# Designing a minibinder against a Bacteroidota peptidyl-prolyl cis-trans isomerase

The target is a peptidyl-prolyl cis-trans isomerase from Bacteroidota, and the binder is an 81-residue minibinder.

Target sequence: MEISPNTVVAISYNLFEGGPEGTFIEATSPDQPFVFLCGAGNVLDVFEDNLTGLRVGDSFEFIIDSNNAYGPVDEQAVVGVPIESFIIDGALATDLLKIGNIIPMVDENNHKLNARIIDITEQIVTLDFNHPMAGRDLFFTGSVVAVRAATATELSHGHVHGFDGTDEHGGHHH

Starting binder sequence: GKELNYYFSLEKENPLSVFLKIKQFYKKIEPYLDYVDDVTEPNKKKEYEEEIDGEKVLLTIQRIQTTEGKSLYFFTLKELN

Predicted complex (target, then binder):
Amino acid sequence: MEISPNTVVAISYNLFEGGPEGTFIEATSPDQPFVFLCGAGNVLDVFEDNLTGLRVGDSFEFIIDSNNAYGPVDEQAVVGVPIESFIIDGALATDLLKIGNIIPMVDENNHKLNARIIDITEQIVTLDFNHPMAGRDLFFTGSVVAVRAATATELSHGHVHGFDGTDEHGGHHH
Amino acid sequence: GKELNYYFSLEKENPLSVFLKIKQFYKKIEPYLDYVDDVTEPNKKKEYEEEIDGEKVLLTIQRIQTTEGKSLYFFTLKELN
Repeated sequence: MEISPNTVVAISYNLFEGGPEGTFIEATSPDQPFVFLCGAGNVLDVFEDNLTGLRVGDSFEFIIDSNNAYGPVDEQAVVGVPIESFIIDGALATDLLKIGNIIPMVDENNHKLNARIIDITEQIVTLDFNHPMAGRDLFFTGSVVAVRAATATELSHGHVHGFDGTDEHGGHHH
Repeated sequence: GKELNYYFSLEKENPLSVFLKIKQFYKKIEPYLDYVDDVTEPNKKKEYEEEIDGEKVLLTIQRIQTTEGKSLYFFTLKELN
């Protein structure tokens, strides 16, 4: 089966900045491939374009420049909020308040902003809205681990069903 | 009820996987983004009982004001079963 829209794709990869000789960014673990629904807008379009037509066992190697990846770093996308803003149910949310945690937020104009905590003081939490890979050219190298057709439920929801492969669980989302 | 993740850690997962989960979270709250207009005062929250993916949930929207006076909103989801 070829990677195409409406397929569930599992890959293993290494990611470097700039090229094969660049700084290591991340890798999949050998027993935990990266899994996504192709054609659902869940990953970069250019990422899908480079994988389309590949089959299980195929290798891949490609660069996505920063303009087609996560764009430039915006130094004005860093803001402070009072630490009191993270008092939830009368208590400071100490599990949330860790450097590196990402909080999905929305601004006054309904723009989606992913707030990464980069600093915490007694008074101020500093949030960075840049993608962690902003400003970087991305070099991917790896192989296709698995390809399957998406289920009707996965297509309806627009994402892979995670650890149990179903869309029901006692009437709630896990 | 069970709380659904409303913050995410890069500590144990690679960024591609984490941002996939964040995208899924935004898909769940997408129908409710206009509800931020109901939270008119800084550092206030509003709660709503909604149905998401066949589940009854408590949706909470909290308004945060930045040090420069801009408003940000974050959402939490809690199951009601």

Nothing here was measured in a lab: the structures are computed, and every effect was called from how a structure prediction model scored the interface.

## Strand 2 and the loop before helix 1

The first candidate put tyrosine in place of Glu13, in the loop before helix 1, and histidine in place of Gln62, on strand 2. Predicted affinity for the pair: improved, so both mutations joined the baseline. Position 13 had no steady target contact before or after. Gln62 had hydrogen-bonded to the backbone of the target's Ser85; His62 lost that and only came near Ile88. Elsewhere, the binder's Phe74 gained contact with Phe86, and its Lys78 formed a salt bridge with Asp89. The contacts don't settle which change mattered.

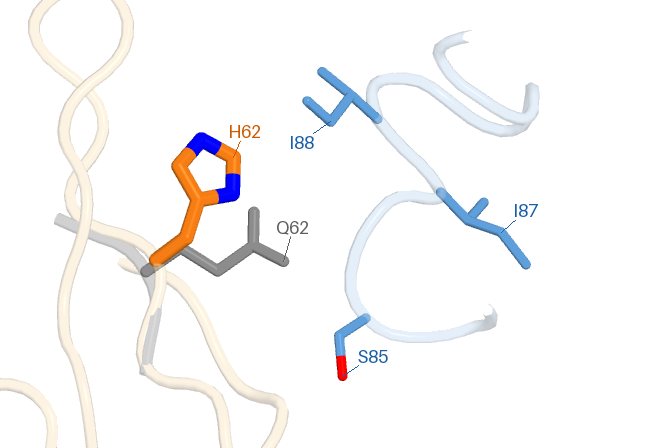
Histidine (orange) in place of Gln62 (gray), with the target's Ser85, Ile87 and Ile88 in blue. Each close-up shows one of several predicted models, with close polar atoms joined by dashes; the description keeps to bonds found in a majority of the models.

The next candidate carried asparagine in place of Tyr6, tyrosine in place of Glu30 and proline in place of Asp53. Introducing these three was predicted to lower binding to the target, and the baseline stood. Tyr6, in the first loop, had rested against Ile88 and Leu96; Asn6 made only glancing contact there. On helix 1, Glu30 had formed a salt bridge with the target's Lys112, which tyrosine, having no charge, could not replace. Position 53 had little contact either way. Losing an aromatic contact and a charge pair together plausibly hurt, though the two weren't separated.

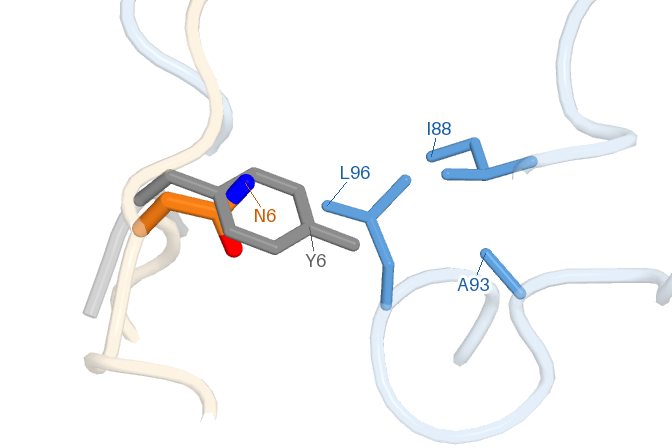
Asparagine in place of Tyr6, near the target's Ile88, Ala93 and Leu96.

Then came glycine in place of Ser9, lysine in place of Leu10 and phenylalanine in place of Leu20. This triple variant was predicted to bring no gain and no loss, and it was set aside. Leu10, in the loop, gave up its contact with Ile102 when it became lysine. Leu20, on helix 1, had nestled against Phe34, Phe36 and Asn42, and Phe20 held none of them steadily. Position 9 stayed at the margin, near Asn101. The contacts don't explain why such losses cost nothing.

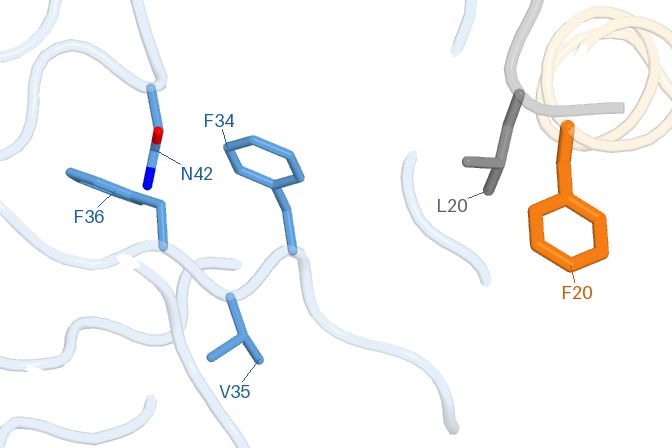
Phenylalanine in place of Leu20, with the target's Phe34, Val35, Phe36 and Asn42.

## The faces of helix 1

Another candidate tried glutamate in place of Phe19, on helix 1, and isoleucine in place of Glu55, on strand 2. For binding to the target, the pair was predicted to be neutral, so neither was kept. Phe19 had lain against Ile102, Asn114, His131 and Pro132. Glu19 swapped that for hydrogen bonds to Tyr70 and His131. Position 55 had no firm contact before or after. New polar contacts may have made up for the lost aromatic ones.

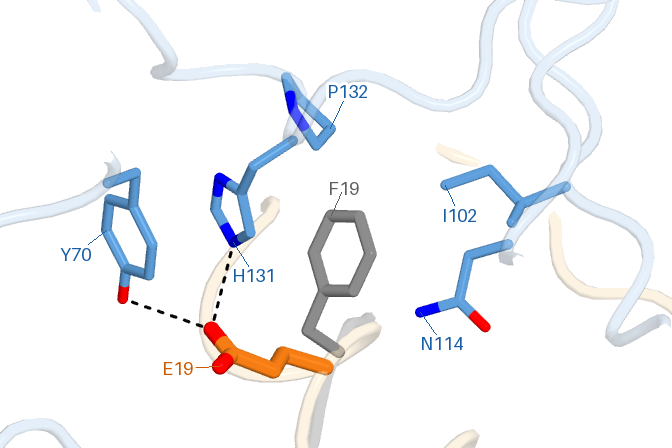
Glutamate in place of Phe19, with the target's Tyr70, Ile102, Asn114, His131 and Pro132.

Phenylalanine was next placed at two positions, replacing Leu10 in the loop and Tyr26 on helix 1. Despite both mutations, the predicted interaction was undisturbed, and the baseline did not change. Phe10 kept Ile102 and added Pro132. Without its hydroxyl, residue 26 lost its hydrogen bonds to Asn114 and to the backbone of Met105 and Leu113, yet stayed against Pro104 and Lys112. That surviving contact may be why the loss went unpunished.

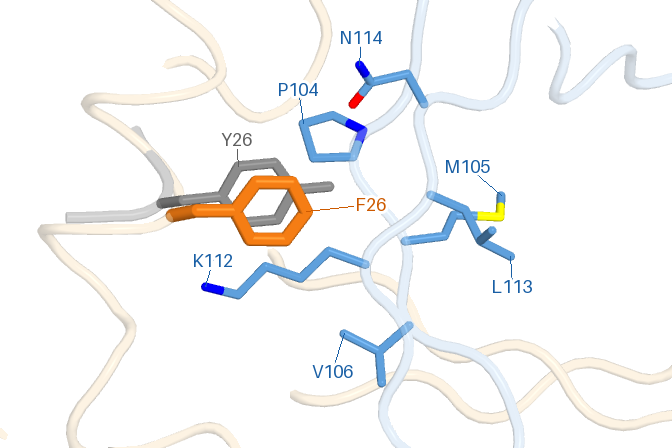
Phenylalanine in place of Tyr26, with the target's Pro104, Met105, Val106, Lys112, Leu113 and Asn114.

The following candidate had lysine in place of Asp37, near the end of helix 1, and phenylalanine in place of Tyr73, on strand 3. With both applied, binding was presumably maintained, and neither was carried forward. Residue 37 touched nothing steadily in either form. Phe73 kept the backbone pairing with Val106 and the contacts with Val106, Asp107 and Glu108. The tyrosine's hydroxyl had made no listed hydrogen bond to the target, so its removal was probably cheap.

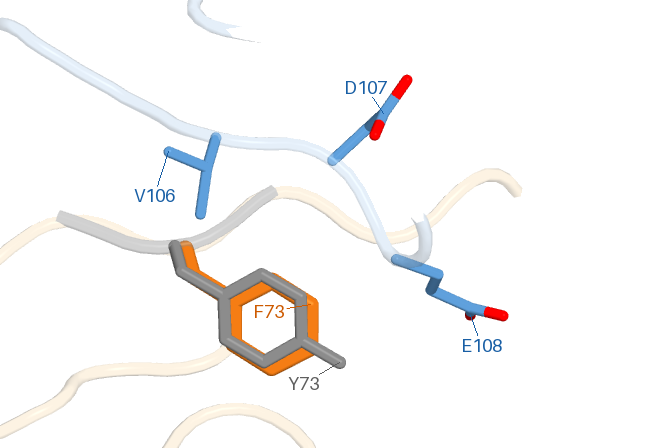
Phenylalanine in place of Tyr73, beside the target's Val106, Asp107 and Glu108.

Two helix 1 mutations followed: phenylalanine in place of Leu20 and lysine in place of Gln24. Predicted affinity for this pair: unaltered, and the baseline stayed put. This time Phe20 kept Phe34 and Asn42, losing only Phe36. Gln24 had leaned on His159, while Lys24 merely approached His173. Phenylalanine is oily like leucine, which may be why the pocket accepted it here.

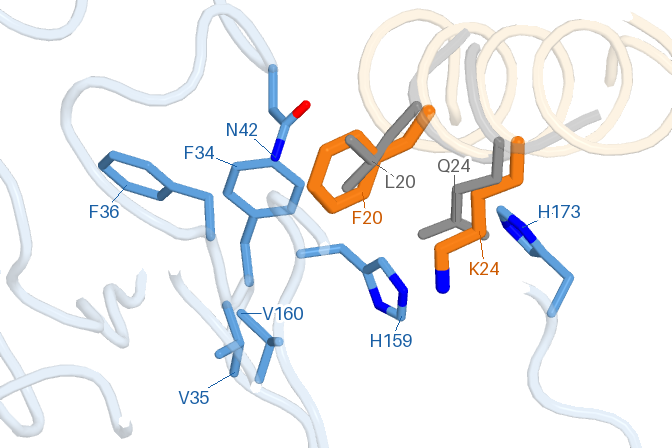
Phenylalanine in place of Leu20 and lysine in place of Gln24, with the target's Phe34, Val35, Phe36, Asn42, His159, Val160 and His173.

## Phe8 and its neighbors

Leucine in place of Phe8, valine in place of Leu33 and alanine in place of Lys70 made up the next candidate. Introducing them was predicted to leave binding intact, and all three were dropped. Phe8, in the first loop, had paired backbone to backbone with Ile102 and rested on Pro104; Leu8 kept the pairing but lost the proline. Val33, on helix 1, settled against Val106, and position 70, on strand 3, stayed marginal. The retained backbone pairing may have anchored the loop.

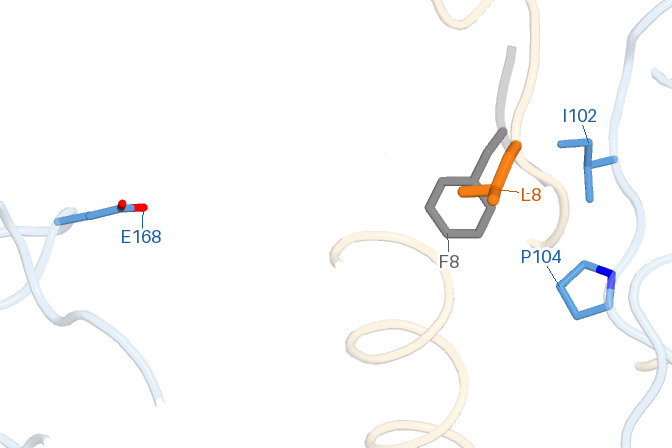
Leucine in place of Phe8, with the target's Ile102, Pro104 and Glu168.

Position 8 was changed again, to methionine, along with serine in place of Lys23 on helix 1. The double variant was predicted to be no better and no worse, so the baseline remained. Met8 kept both the backbone pairing with Ile102 and the contact with Pro104, as a flexible, oily side chain plausibly can. Lys23 had hydrogen-bonded to the backbone of Gly41 and lain along Asn42; Ser23 hydrogen-bonded to Asn42 instead.

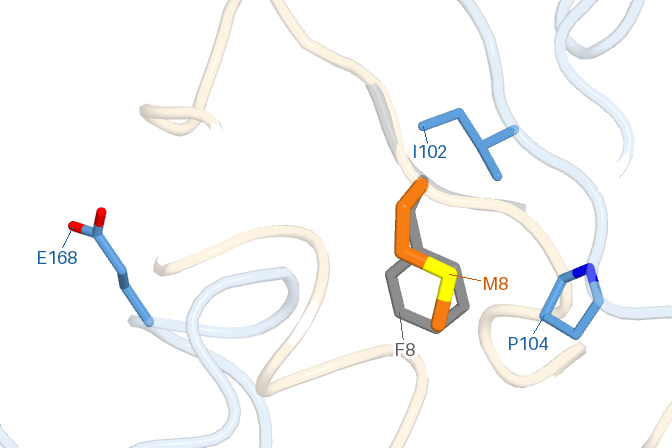
Methionine in place of Phe8, with the target's Ile102, Pro104 and Glu168.

## Strand 3 and the inner side of helix 1

This candidate combined leucine in place of Phe25, tyrosine in place of Leu72 and leucine in place of Tyr73. For binding to the target, the trio was predicted to be detrimental, and it was discarded. Leu25, on helix 1, still met Pro104. On strand 3, Tyr72 lost Met105 but gained Leu113, while Leu73 kept its backbone pairing and Val106 but lost Asp107 and Glu108. Phe19 and Ile22 also let go of Ile102. The contacts can't say which mutation was to blame.

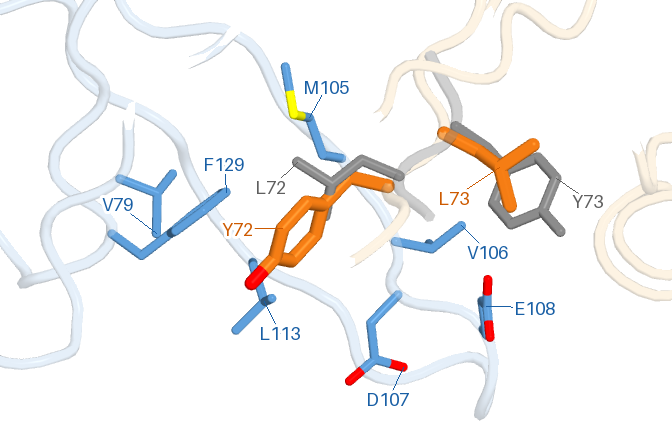
Tyrosine in place of Leu72 and leucine in place of Tyr73, with the target's Val79, Met105, Val106, Asp107, Glu108, Leu113 and Phe129.

Tryptophan in place of Tyr7, asparagine in place of Ile22 and histidine in place of Asp53 were tried together. Due to these mutations, the interaction was predicted to be undermined, and none was kept. Tyr7, in the first loop, had touched Asp95, Leu96 and Asn101; Trp7 found no steady partner. Ile22, on helix 1, had sat against Ile102 and Pro104, and Asn22 traded both for Asn114. Position 53 mattered little by contact. A polar side chain is a poor stand-in for isoleucine at an oily patch, which may account for part of the drop.

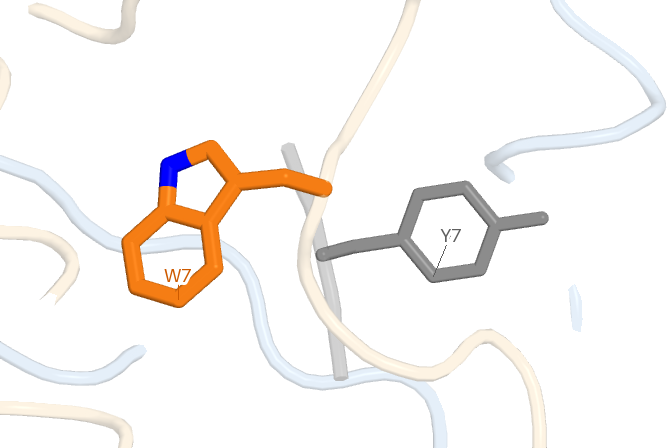
Tryptophan in place of Tyr7, with the old binder laid onto the new pose and no target residue close enough to be drawn.

Three neighbors on helix 1 changed next: lysine in place of Gln24, tyrosine in place of Phe25 and methionine in place of Tyr26. With all three applied, binding was presumably maintained, and the baseline held. Lys24 lost His159, and Tyr25 kept Pro104. Met26 lost the tyrosine's hydrogen bonds but stayed against Pro104 and Lys112, just as phenylalanine had. Bulk at position 26 seems to count for more than its hydroxyl.

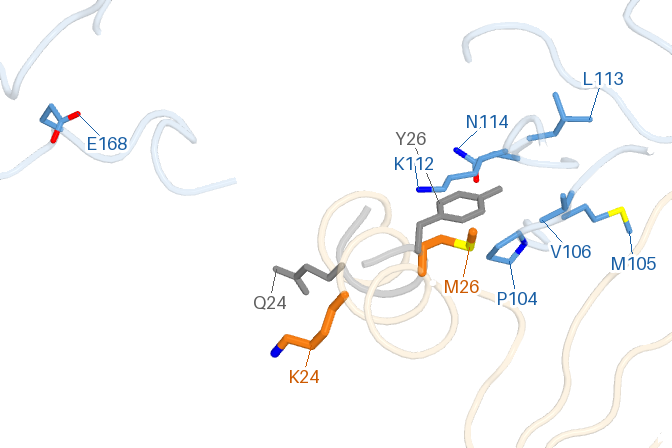
Methionine in place of Tyr26 and lysine in place of Gln24, with the target's Pro104, Met105, Val106, Lys112, Leu113, Asn114 and Glu168.

## From the first loop into helix 1

The next candidate had tryptophan in place of Phe8, leucine in place of Ser9 and glutamate in place of Leu20. Predicted affinity for the trio: unaltered, and nothing was carried forward. Trp8 kept the pairing with Ile102 and the contact with Pro104. Leu9 gained Gly100 and Asn101, and neighboring Leu10 gained a backbone pairing with Gly100. Glu20 lost all contact with Phe34, Phe36 and Asn42. The loop's gains may have offset that loss.

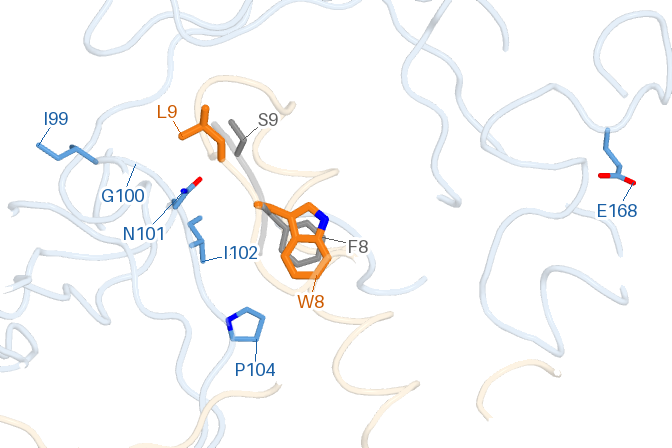
Tryptophan in place of Phe8 and leucine in place of Ser9, with the target's Ile99, Gly100, Asn101, Ile102, Pro104 and Glu168.

Isoleucine in place of Pro15, at the start of helix 1, was then combined with glutamate in place of Phe19 and phenylalanine in place of Tyr73. Introducing this set was predicted to raise binding by a large margin, and all three entered the baseline. Pro15 had touched only Glu26; Ile15 kept it, added a hydrogen bond from its own backbone to Glu26, and reached Pro132 and Met133. Glu19 again hydrogen-bonded to Tyr70 and His131, and Phe73 again kept its place. Those two had each looked neutral in earlier company, which points toward Ile15 or the combination, without proving either.

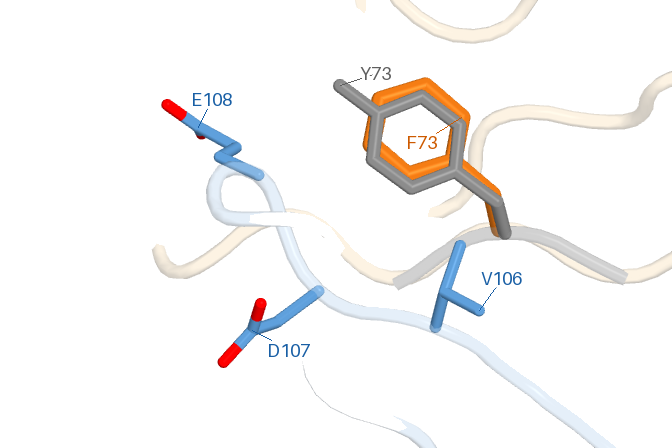
Phenylalanine in place of Tyr73, beside the target's Val106, Asp107 and Glu108.

Against this new baseline came glutamine in place of Asn14, tryptophan in place of Gln65 and alanine in place of Phe73. The triple variant was predicted to be no gain and no loss, so the baseline was untouched. Gln14, in the loop, lost the hydrogen bond to Tyr13 but kept Glu26 and the backbone of Ala27. Position 65, on strand 2, stayed on the fringe. Ala73 lost every side-chain contact yet kept the backbone pairing with Val106, which may be what matters most there.

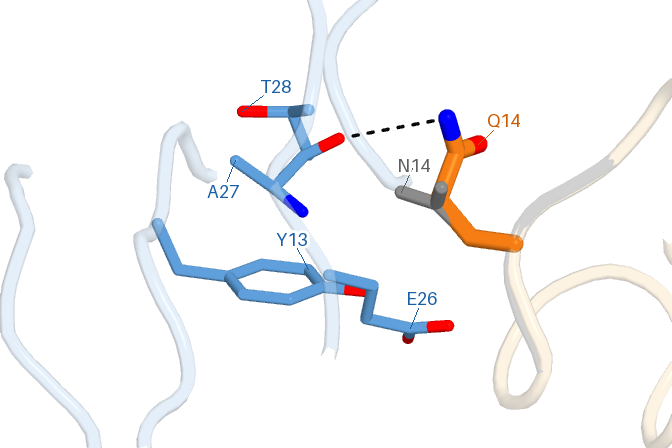
Glutamine in place of Asn14, with the target's Tyr13, Glu26, Ala27 and Thr28.

## The middle of helix 1 and the outer edge

Lysine in place of Leu16 and asparagine in place of Asp34, both on helix 1, came next. For binding to the target, the pair was predicted to be detrimental, and it was rejected. Lys16 still touched Tyr13, Phe34, Phe47, Met133 and Phe140, and even gained hydrogen bonds to Glu26 and Tyr70. Asn34 lost the hydrogen bond to Asn110. Burying a positive charge among phenylalanines is a likely cost, though the pair wasn't split.

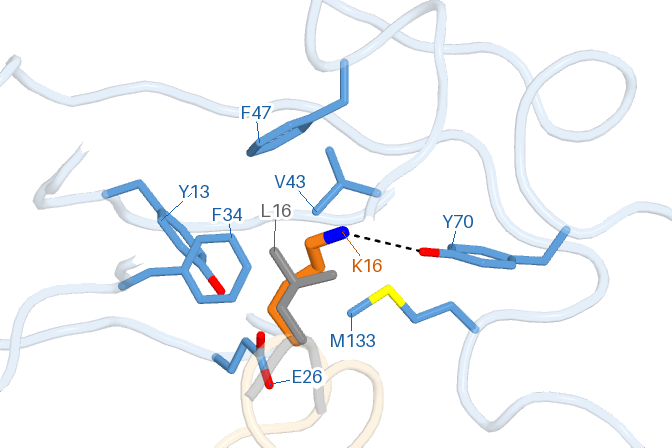
Lysine in place of Leu16, with the target's Tyr13, Glu26, Phe34, Val43, Phe47, Tyr70 and Met133.

Another candidate carried lysine in place of Asp37 and glutamate in place of Gln65. Despite the two changes in charge, the predicted interaction was undisturbed, and neither was adopted. Residue 37 had no steady contact in either form, and residue 65 only skirted Val81 and Pro82. Side chains this far out have little to gain or lose.

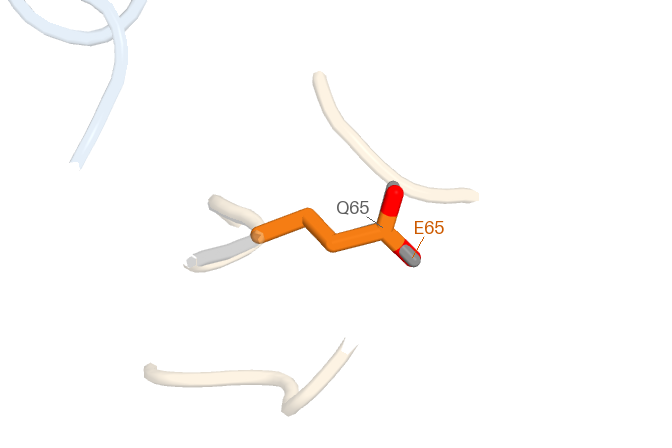
Glutamate in place of Gln65, with no target residue close enough to be drawn.

## The design that came out ahead

The best design carries Tyr13, Ile15, Glu19, His62 and Phe73, and is predicted to bind far better than the start.

Final binder sequence: GKELNYYFSLEKYNILSVELKIKQFYKKIEPYLDYVDDVTEPNKKKEYEEEIDGEKVLLTIHRIQTTEGKSLFFFTLKELN

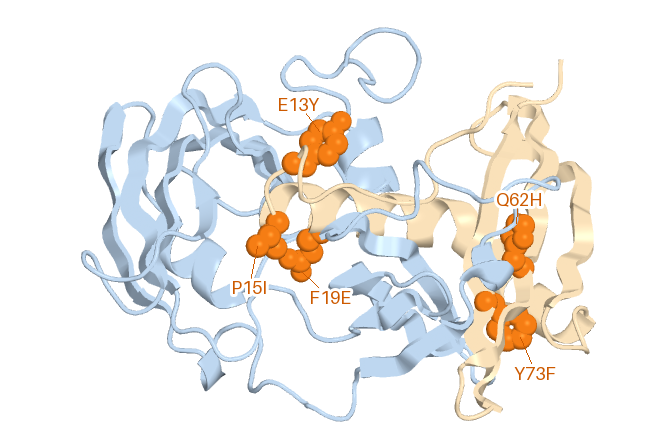
The whole final complex, with the target in pale blue, the binder in pale orange and the side chains that differ from the start as orange spheres.

## What this target wants from a binder

The predictions favor a helix 1 that is oily where it meets the target's phenylalanines. Leucine suits position 16, and lysine there came with a loss. Position 20 is more forgiving: phenylalanine and even glutamate passed. Isoleucine at 22 fits Ile102 and Pro104, and asparagine is best avoided. Position 26 wants bulk, with or without a hydroxyl. Isoleucine at 15 is the most promising single feature, and glutamate at 19 can serve Tyr70 and His131, though their separate shares are unknown. Glutamate at 30 is worth keeping opposite Lys112.

In the first loop, tyrosines at 6 and 7 look worth holding, though each was tested only alongside other changes. Position 8 accepts any of several large oily side chains while its backbone pairs with Ile102. On strand 3, the backbone pairing of residue 73 with Val106 seems to matter more than its side chain, but changing 72 and 73 together, along with 25, went badly. Positions 37 and 65 barely meet the target, so they are better used for other needs than for affinity.